Redesigning an antibody Fv against a Streptomyces DUF6303 protein

The target was a DUF6303 family protein from an unclassified Streptomyces: MSGTIRAQLADCGGWHLYVVLPDTGGVWPQLVWPAGASAPTLAERDEALAALGYEIVPGAAWQWCETSDTPDDPSATVWLYASVTVRLVAGVAP

The starting Fv, numbered sequentially along its heavy (H:) and light (L:) chains, was: VH: EVQLVESGGGLVQPGGSLRLSCAASGFTFSDYAMVWVRQAPGKGLEWVAFIVYDGSNKYYADTMKGRFTISRDNSKNTLYLQMNSLRAEDTAVYYCTRYPAGPSYDEVWGQGTLVTVSS VL: DIQMTQSPSSLSASVGDRVTITCSASSSVSYVYWYQQKPGKSPKPWIYRTSNLQSGVPSRFSGSGSGTDFTLTISSLQPEDFATYYCQHRYSVIWTFGQGTKVEIK

Folding the sequences together gives this model.
């Protein structure tokens, strides 16, 4: 099963940008903005991903999604996140 | 206040080794990627190396590969550059800089440390 | 790999002059960064993402451009603006600098 790597952006008491690595069992790579700050711009997200060692796969774009802890419960809280396909930056200069 | 202070520069013979340090203060060092940049006397700026926040990935300019090693110790808030097999063309002021992340746009540079490689 | 070429390499100007420095990329880039450096000092971040002034940068400075061609403009040169200016591109983790433009007093 080949790993499509995703980065996500969510407001959890401040914007958090993180790379989803379920196989590691540890804390995922992430950057956190102060509470009350605006959502990072596309350029700011690119800089954050680079700082984590990742880049957006060519042709991929950020998509906003909604989710719930209990999807069958119509009264359950819904929260929003953005997601994009990423890859590790290659160790070779472009 | 955010500060980066480089140290460890000096006079060294060709073929020698030197380790530079960059002491960070005023911010959470382990949240940031770090960069080394150099400038030969009277010349322009040249990117040397990059290290991610936890040290797991490192990237080098082609001319430094195999001779220079970037590393970090997050418990000591310190960035390092190990320079081996030094050549006269490595003579430069070496700057550390914090890779800018997030909305702050605060890009921070140290004052630099001079490395002179001479017989 | 992308090359950044600045023009001119040096210029002489008088206080009050309008000064324009160009930075050309060998292929299209999304944005560039500008630095000011005075002799014996570290580079100072000056303009980020093509057109945004760093905190404390005077409003007489501006940046513009897209694709392969970018400019830094000083609308009315002041004595403290005599310095070397570098443009830079960032491709992921890699930084590529222009060779610099020295602005000197005429």
């Amino acid at each position: 099963m080949s790993g499509t790597i995703r980065a996500q952006l969510a407001d959890c008491g401040g914007w958090h940008l993180y790379v989803v690595l379920p196989d590691t069992g540890g804390v995922w790579p992430q950057l956190v903005w102060p509470a009350g700050a605006s959502a990072p711009t596309l350029a700011e997200r690119d800089e954050a991903l680079a700082a984590l060692g990742y880049e957006i796969v060519p042709g991929a774009a950020w998509q906003w999604c909604e989710t719930s802890d209990t999807p069958d419960d119509p009264s359950a809280t819904v929260w929003l996140y953005a997601s994009v396909t990423v890859r590790l930056v290659a160790g070779v200069a472009p | 206040e955010v500060q980066l202070v480089e140290s460890g520069g000096g006079l060294v013979q060709p073929g020698g080794s030197l380790r530079l340090s960059c002491a960070a203060s005023g911010f959470t060092f382990s949240d940031y990627a770090m960069v080394w940049v150099r400038q030969a006397p009277g010349k322009g700026l040249e990117w040397v190396a990059f290290i991610v926040y936890d040290g797991s990935n490192k990237y080098y300019a082609d001319t430094m590969k195999g001779r220079f090693t970037i590393s970090r110790d997050n418990s000591k808030n310190t960035l390092y550059l190990q320079m081996n097999s030094l050549r006269a063309e490595d003579t430069a002021v070496y700057y550390c800089t914090r890779y800018p992340a997030g909305p702050s746009y605060d890009e921070v540079w140290g004052q630099g440390t001079l490395v002179t490689v001479s017989s | 790999d992308i090359q950044m070429t600045q023009s001119p390499s040096s210029l002489s100007a008088s206080v009050g002059d309008r000064v324009t420095i160009t930075c050309s990329a060998s292929s299209s880039v999304s944005y560039v960064y500008w630095y000011q450096q005075k002799p014996g000092k570290s580079p100072k971040p000056w303009i980020y993402r093509t057109s945004n002034l760093q905190s404390g940068v005077p409003s007489r400075f501006s940046g513009s451009g897209s694709g392969t061609d970018f400019t830094l403009t000083i609308s009315s040169l002041q004595p403290e603006d005599f310095a070397t200016y570098y443009c830079q591109h960032r491709y992921s983790v890699i930084w590529t600098f222009g060779q610099g433009t020295k602005v000197e007093i005429k």

Every structure and outcome here was predicted, with no binding experiment behind it.

Round 1. The first substitutions were H:S56D, H:P103L, L:Y31S and L:S92G. H:Ser56 had no stable partner, while H:Pro103, L:Tyr31 and L:Ser92 rested on the target's Trp33, Ala43 and Val89, respectively (target residues carry no prefix). The variant ranked lower and could not be placed reliably. Disturbing three contacts at once may have been the cost.

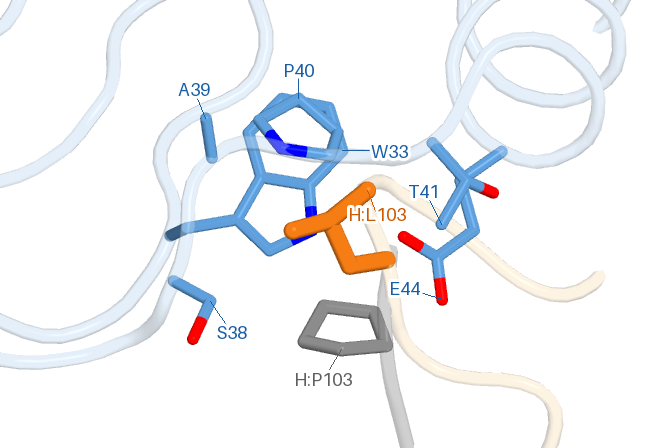
H:P103L overlaid on the earlier pose, with the old side chain gray, the new one orange, and target residues including Trp33, Pro40 and Glu44 blue. Throughout, dashed lines are the polar contacts of just the one model drawn; the text follows the consensus of the predictions, so the two can differ.

Round 2. H:F50I and H:N57E changed a ring that grazed Ala50 and Ala51 and an amide that grazed Leu88. The pair was computed to be unfavorable, and its binding geometry was uncertain. A carboxylate probably suited the neighborhood of Leu88 poorly, though the lost ring could also have mattered.

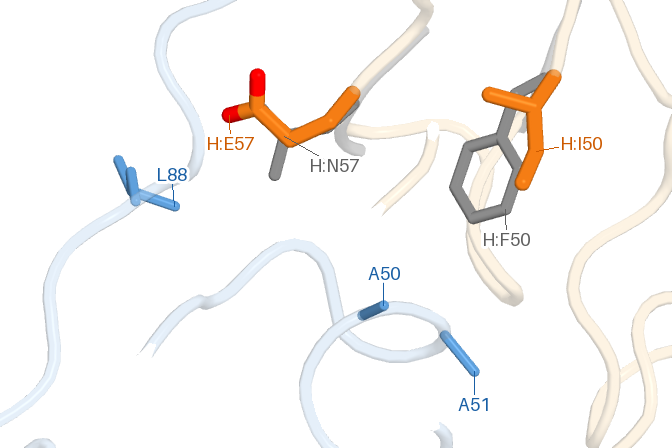
H:N57E and H:F50I with target Ala50, Ala51 and Leu88.

Round 3. H:Y53L replaced a CDR-H2 tyrosine lying against Pro29 and Leu52. It ranked higher and became the baseline. The leucine packed against Ala51 and Leu52, and its backbone hydrogen-bonded to that of Ala51. H:Val52 also reached Ala51, and H:Tyr105 gained a hydrogen bond to Trp33. The smaller hydrophobic side chain apparently let the loop settle closer to the target helix.

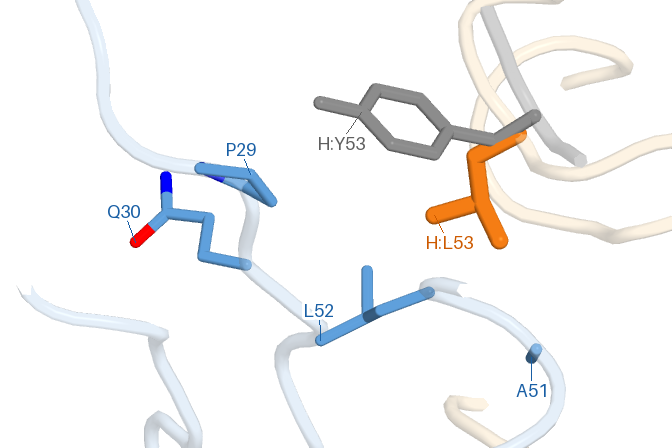
H:Y53L with target Pro29, Gln30, Ala51 and Leu52.

Round 4. H:L53F altered that new contact with Ala51 and Leu52, while H:P103I replaced a proline now only brushing Val32 and Pro34. The result ranked far lower, with no dependable pose. A ring at H:53 may have crowded the helix, or CDR-H3 may have needed proline's rigidity.

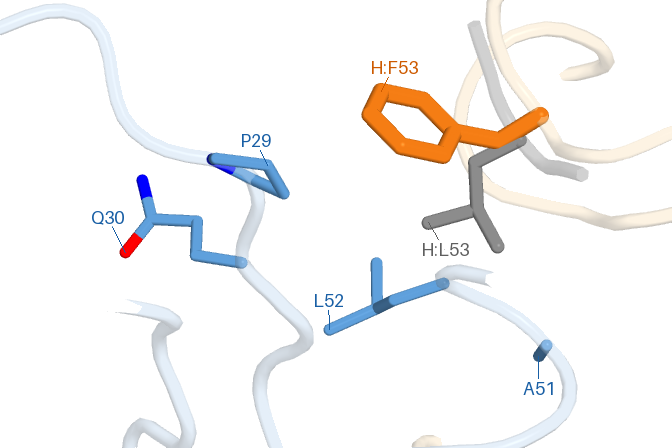
H:L53F with target Pro29, Gln30, Ala51 and Leu52.

Round 5. H:G102R put arginine where a CDR-H3 glycine skimmed Leu31, Val32 and Trp33. This alone was expected to hurt badly, and no convincing complex emerged. A long, charged side chain was probably hard to accommodate beside this hydrophobic stretch.

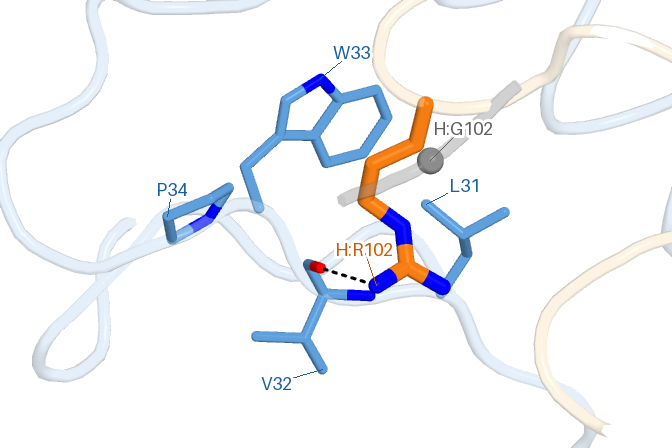
H:G102R with target Leu31, Val32, Trp33 and Pro34.

Round 6. In CDR-H1, H:D31I replaced an aspartate in marginal contact with the target's Leu31. The design ranked lower and its placement was unresolved. So faint a contact did not explain the loss.

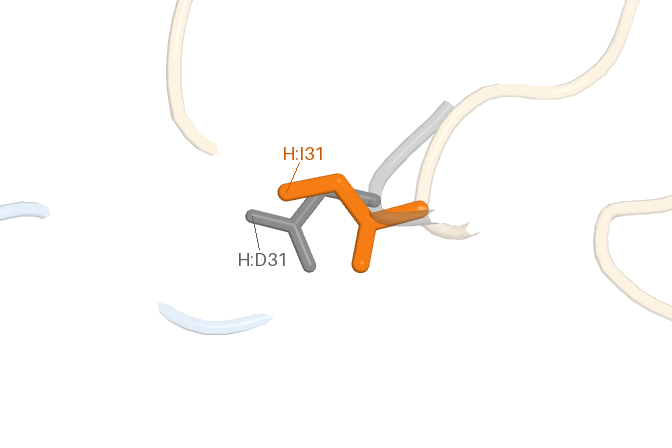
H:D31I, with no target residue near enough to draw.

Round 7. H:L53Y restored tyrosine where leucine met Ala51 and Leu52, and H:P103D put an acid in place of the proline near Val32 and Pro34. Together they were computed to be strongly unfavorable, leaving no trustworthy pose. The reversal presumably surrendered the gain of round 3, and charge beside nonpolar residues may have added to the damage.

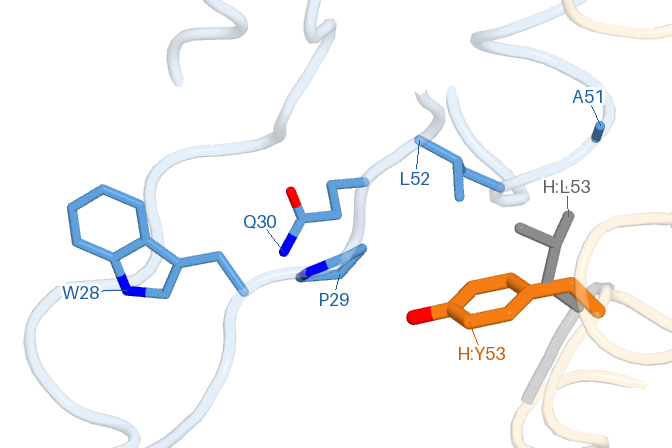
H:L53Y with target Trp28, Pro29, Ala51 and Leu52.

Round 8. Next came H:N57Y, H:A101N, L:Q54D and L:I94R. H:Asn57 had lightly touched Leu52, Gly53 and Leu88, H:Ala101 sat against Glu47, L:Ile94 grazed Val92, and L:Gln54 had no lasting contact. The set was expected to help and became the baseline. H:Tyr57 lay against Tyr54, Leu88 and Val92, and H:Asn101 against Leu31, while neither new light-chain residue engaged steadily. H:Lys58 gained a backbone hydrogen bond with Ala93 and H:Pro103 packed against Val32 and Trp33, although H:Tyr105 lost its bond to Trp33. An aromatic ring filling a hydrophobic patch was a plausible reason, but it was never tested alone.

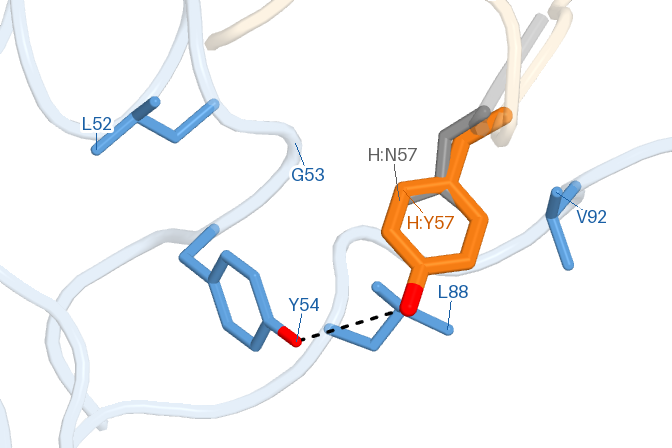
H:N57Y with target Leu52, Tyr54, Leu88 and Val92.

Round 9. H:A33Y enlarged a CDR-H1 alanine that sat directly on Ala51. It ranked far lower, and the Fv found no clear position. A space that fitted a methyl group probably could not take a phenol ring.

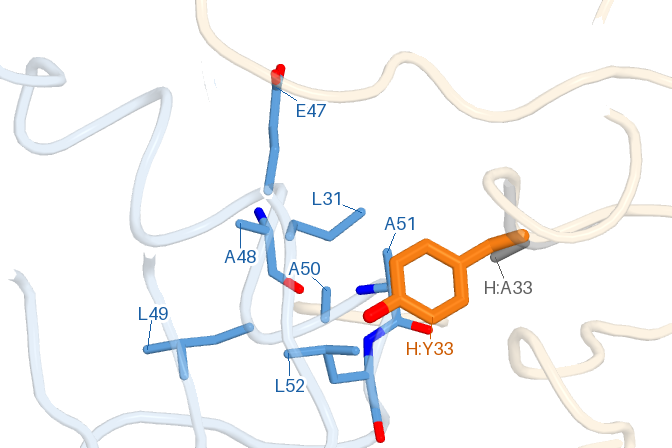
H:A33Y overlaid on the earlier pose, with target Leu31 and Glu47 through Leu52.

Round 10. H:Y32F changed a residue with no steady partner, and H:V52T one that contacted Ala51 and Leu52. The pair was computed to be favorable and was carried forward. Threonine, similar in shape to valine, kept both contacts, and H:Phe32 stayed disengaged. The backbone bond from H:Leu53 to Ala51, which had lapsed, returned, while H:Tyr99 lost its packing against Glu47. A subtle reseating of CDR-H2 may have been responsible.

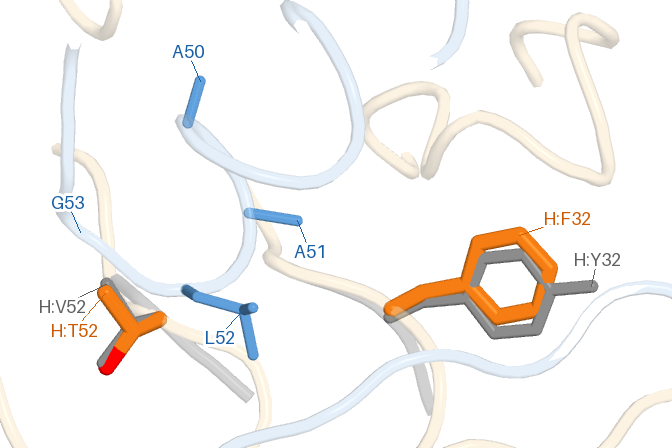
H:V52T and H:Y32F with target Ala50 through Gly53.

Round 11. This round combined H:Y57D, H:G102F, L:Y33H and L:R49Y. H:Tyr57 now hydrogen-bonded to Tyr54 besides covering its patch, and H:Gly102 skirted Trp33, Glu44, Glu47 and Ala48. L:Tyr33 grazed Glu47, while L:Arg49 formed a salt bridge with it and leaned on Ala43. The variant ranked far lower and lacked a credible pose. Lost aromatic packing, lost charge pairing and crowding at the glycine were all possible causes.

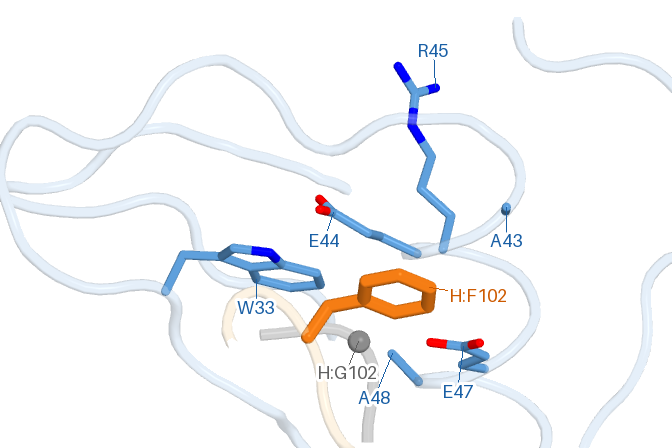
H:G102F overlaid on the earlier pose, with target Trp33, Glu44, Glu47 and Ala48.

Round 12. H:Y57S and H:Y59G came with L:Y91V and L:R94M. H:Tyr57 covered Tyr54, Leu88 and Val92, and H:Tyr59 lay along Val89, Gly91 and Val92, bonding to the Val89 backbone. L:Arg94 by now bonded to the Ala90 backbone, whereas L:Tyr91 had no regular contact. The combination was expected to hurt greatly. H:Ser57 retained only Val92, H:Gly59 scarcely reached Gly91 and Val92, and neither new light-chain residue held the target. Packing of H:Tyr60 on Ala93 and L:Ser92 on Val89 also vanished. Small residues seemed unable to cover the target's C-terminal segment.

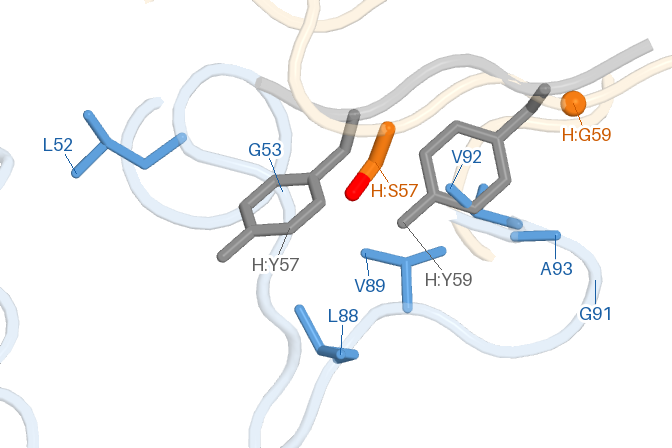
H:Y57S and H:Y59G with target Leu88, Val89, Gly91 and Val92.

Round 13. H:Y57D and H:Y59G changed only the two tyrosines covering Tyr54 and that segment. This was computed to be highly unfavorable. H:Asp57 merely brushed Leu88, and H:Gly59 brushed Val92. The bonds from H:Lys58 to Ala93 and L:Arg94 to Ala90 disappeared, and a new one from L:Ser92 to Glu55 did not compensate. As a pair, the rings probably held the segment in place for their neighbors.

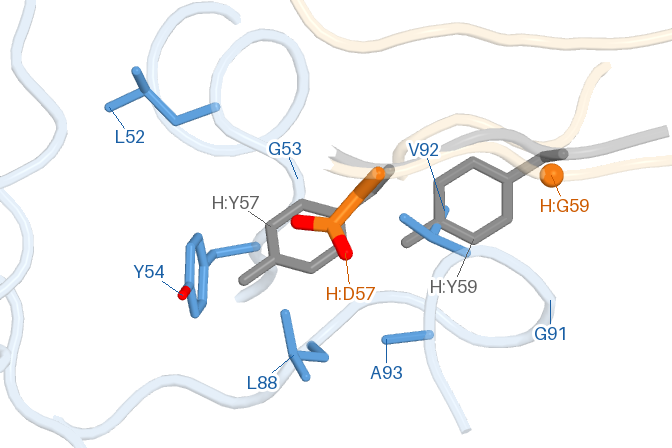
H:Y57D and H:Y59G with target Tyr54, Leu88, Val92 and Ala93.

Round 14. H:Y57M and L:R49M put methionines in place of the ring on Tyr54, Leu88 and Val92 and the arginine paired with Glu47. The design ranked far below the baseline, with its docking uncertain. Methionine could supply neither a hydroxyl-bearing ring nor a positive charge, and either loss might have been decisive.

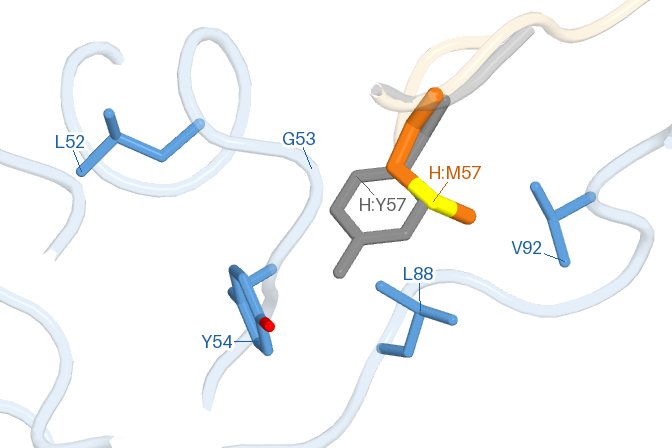
H:Y57M overlaid on the earlier pose, with target Tyr54, Leu88 and Val92.

Round 15. H:F50T and H:Y57L removed one ring bordering Ala50 and Ala51 and another spanning Tyr54, Leu88 and Val92. They were expected to hurt severely. H:Thr50 made no stable contact, and H:Leu57 shifted to Gly53 and Ala93. H:Tyr59 traded Val92 for Ala90 and L:Val93 reached Ala50, but H:Thr52 lost Leu52 and H:Lys58 lost its backbone bond. The rearrangement suggested that hydrophobicity alone was insufficient at H:57, although H:F50T may have contributed.

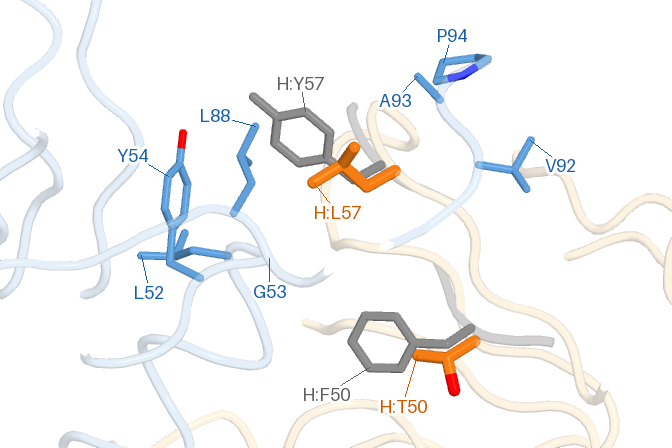
H:Y57L and H:F50T with target Gly53, Tyr54, Leu88, Val92 and Ala93.

Round 16. H:T52Y and H:L53A changed two residues seated on Ala51 and Leu52, while L:S92D and L:R94S changed partners of Val89 and Ala90. The variant ranked much lower and yielded no reliable arrangement. Excess bulk at H:52, too little at H:53 and a lost light-chain hydrogen bond could each have played a part.

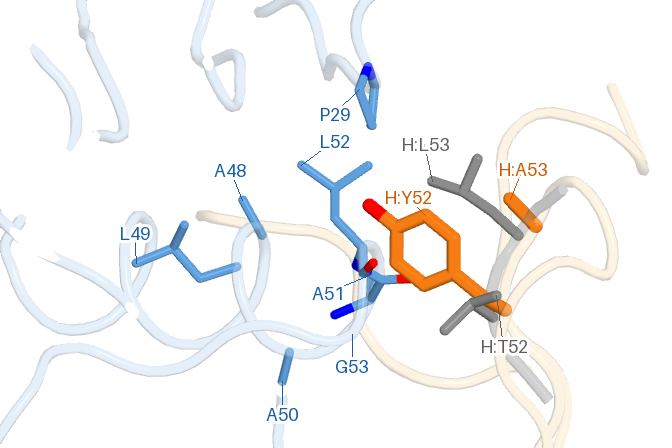
H:T52Y and H:L53A overlaid on the earlier pose, with target Pro29 and Ala48 through Gly53.

Round 17. L:Y31L and L:Y91K replaced a tyrosine that grazed Ala43 and another with no persistent contact. The pair ranked higher and became the baseline. L:Leu31 still only grazed Ala43, and L:Lys91 found no steady partner. H:Tyr99 regained Glu47, while L:Ser92 let go of Val89. These small shifts left the improvement largely unexplained.

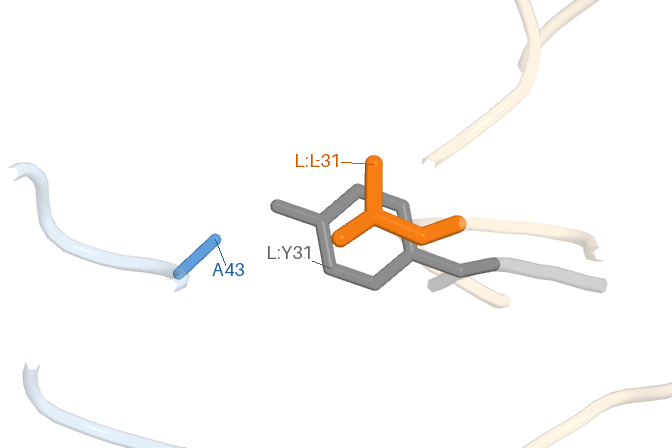
L:Y31L with target Ala43.

Round 18. H:A33V, H:F50G, H:Y59S and H:Y99F were made together. H:Ala33 had rested on Ala51, H:Phe50 had bordered Ala50 and Ala51, H:Tyr59 had held Val89, Gly91 and Val92, and H:Tyr99 had met Glu47 and Ala50. The set was computed to be very unfavorable, with no well-defined complex. It probably disrupted both the helix contacts and the C-terminal ones.

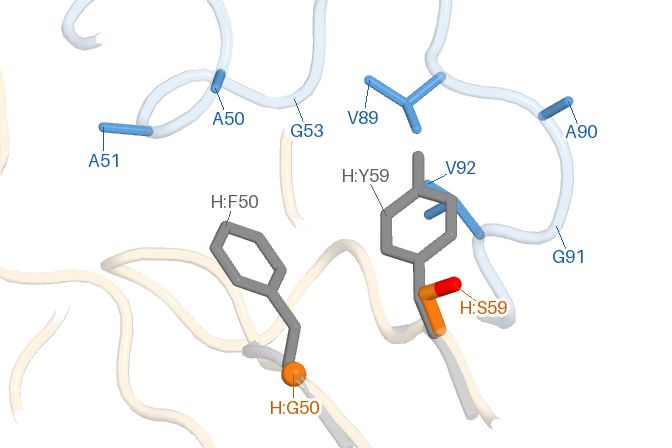
H:Y59S and H:F50G with target Ala50, Ala51, Val89, Gly91 and Val92.

The best design was the baseline from round 17, which ranked far higher than the start and had a confidently predicted interface. It carried H:Y32F, H:V52T, H:Y53L, H:N57Y, H:A101N, L:Y31L, L:Q54D, L:Y91K and L:I94R.

Its sequence was: VH: EVQLVESGGGLVQPGGSLRLSCAASGFTFSDFAMVWVRQAPGKGLEWVAFITLDGSYKYYADTMKGRFTISRDNSKNTLYLQMNSLRAEDTAVYYCTRYPNGPSYDEVWGQGTLVTVSS VL: DIQMTQSPSSLSASVGDRVTITCSASSSVSLVYWYQQKPGKSPKPWIYRTSNLDSGVPSRFSGSGSGTDFTLTISSLQPEDFATYYCQHRKSVRWTFGQGTKVEIK

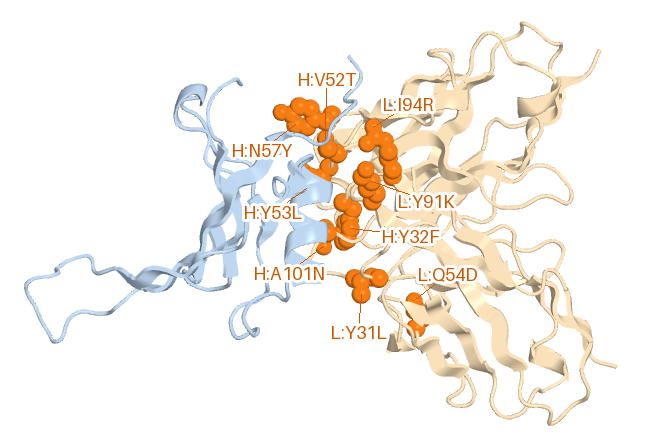
The whole final complex, with the target pale blue, the binder pale orange and side chains that differ from the start as orange spheres.

The predictions favored a close, compact fit against the target helix at Ala51 and Leu52: alanine at H:33, a small branched residue at H:52 and leucine at H:53. Along Leu88 to Ala93 they favored broad tyrosine rings at H:57 and H:59, supported by hydrogen bonds from H:Lys58 and L:Arg94 to the target backbone. The best design also met Glu47 with the charge of L:Arg49 and the ring of H:Tyr99, and laid H:Asn101 and H:Pro103 along Leu31 to Trp33.

The clearest things to avoid, each tested alone, were tyrosine at H:33 or H:53, arginine in place of H:Gly102 and isoleucine in place of H:Asp31. Replacing H:Phe50, H:Tyr57, H:Tyr59, H:Pro103 or L:Arg49 was also disfavored every time, though only ever in combination with other substitutions.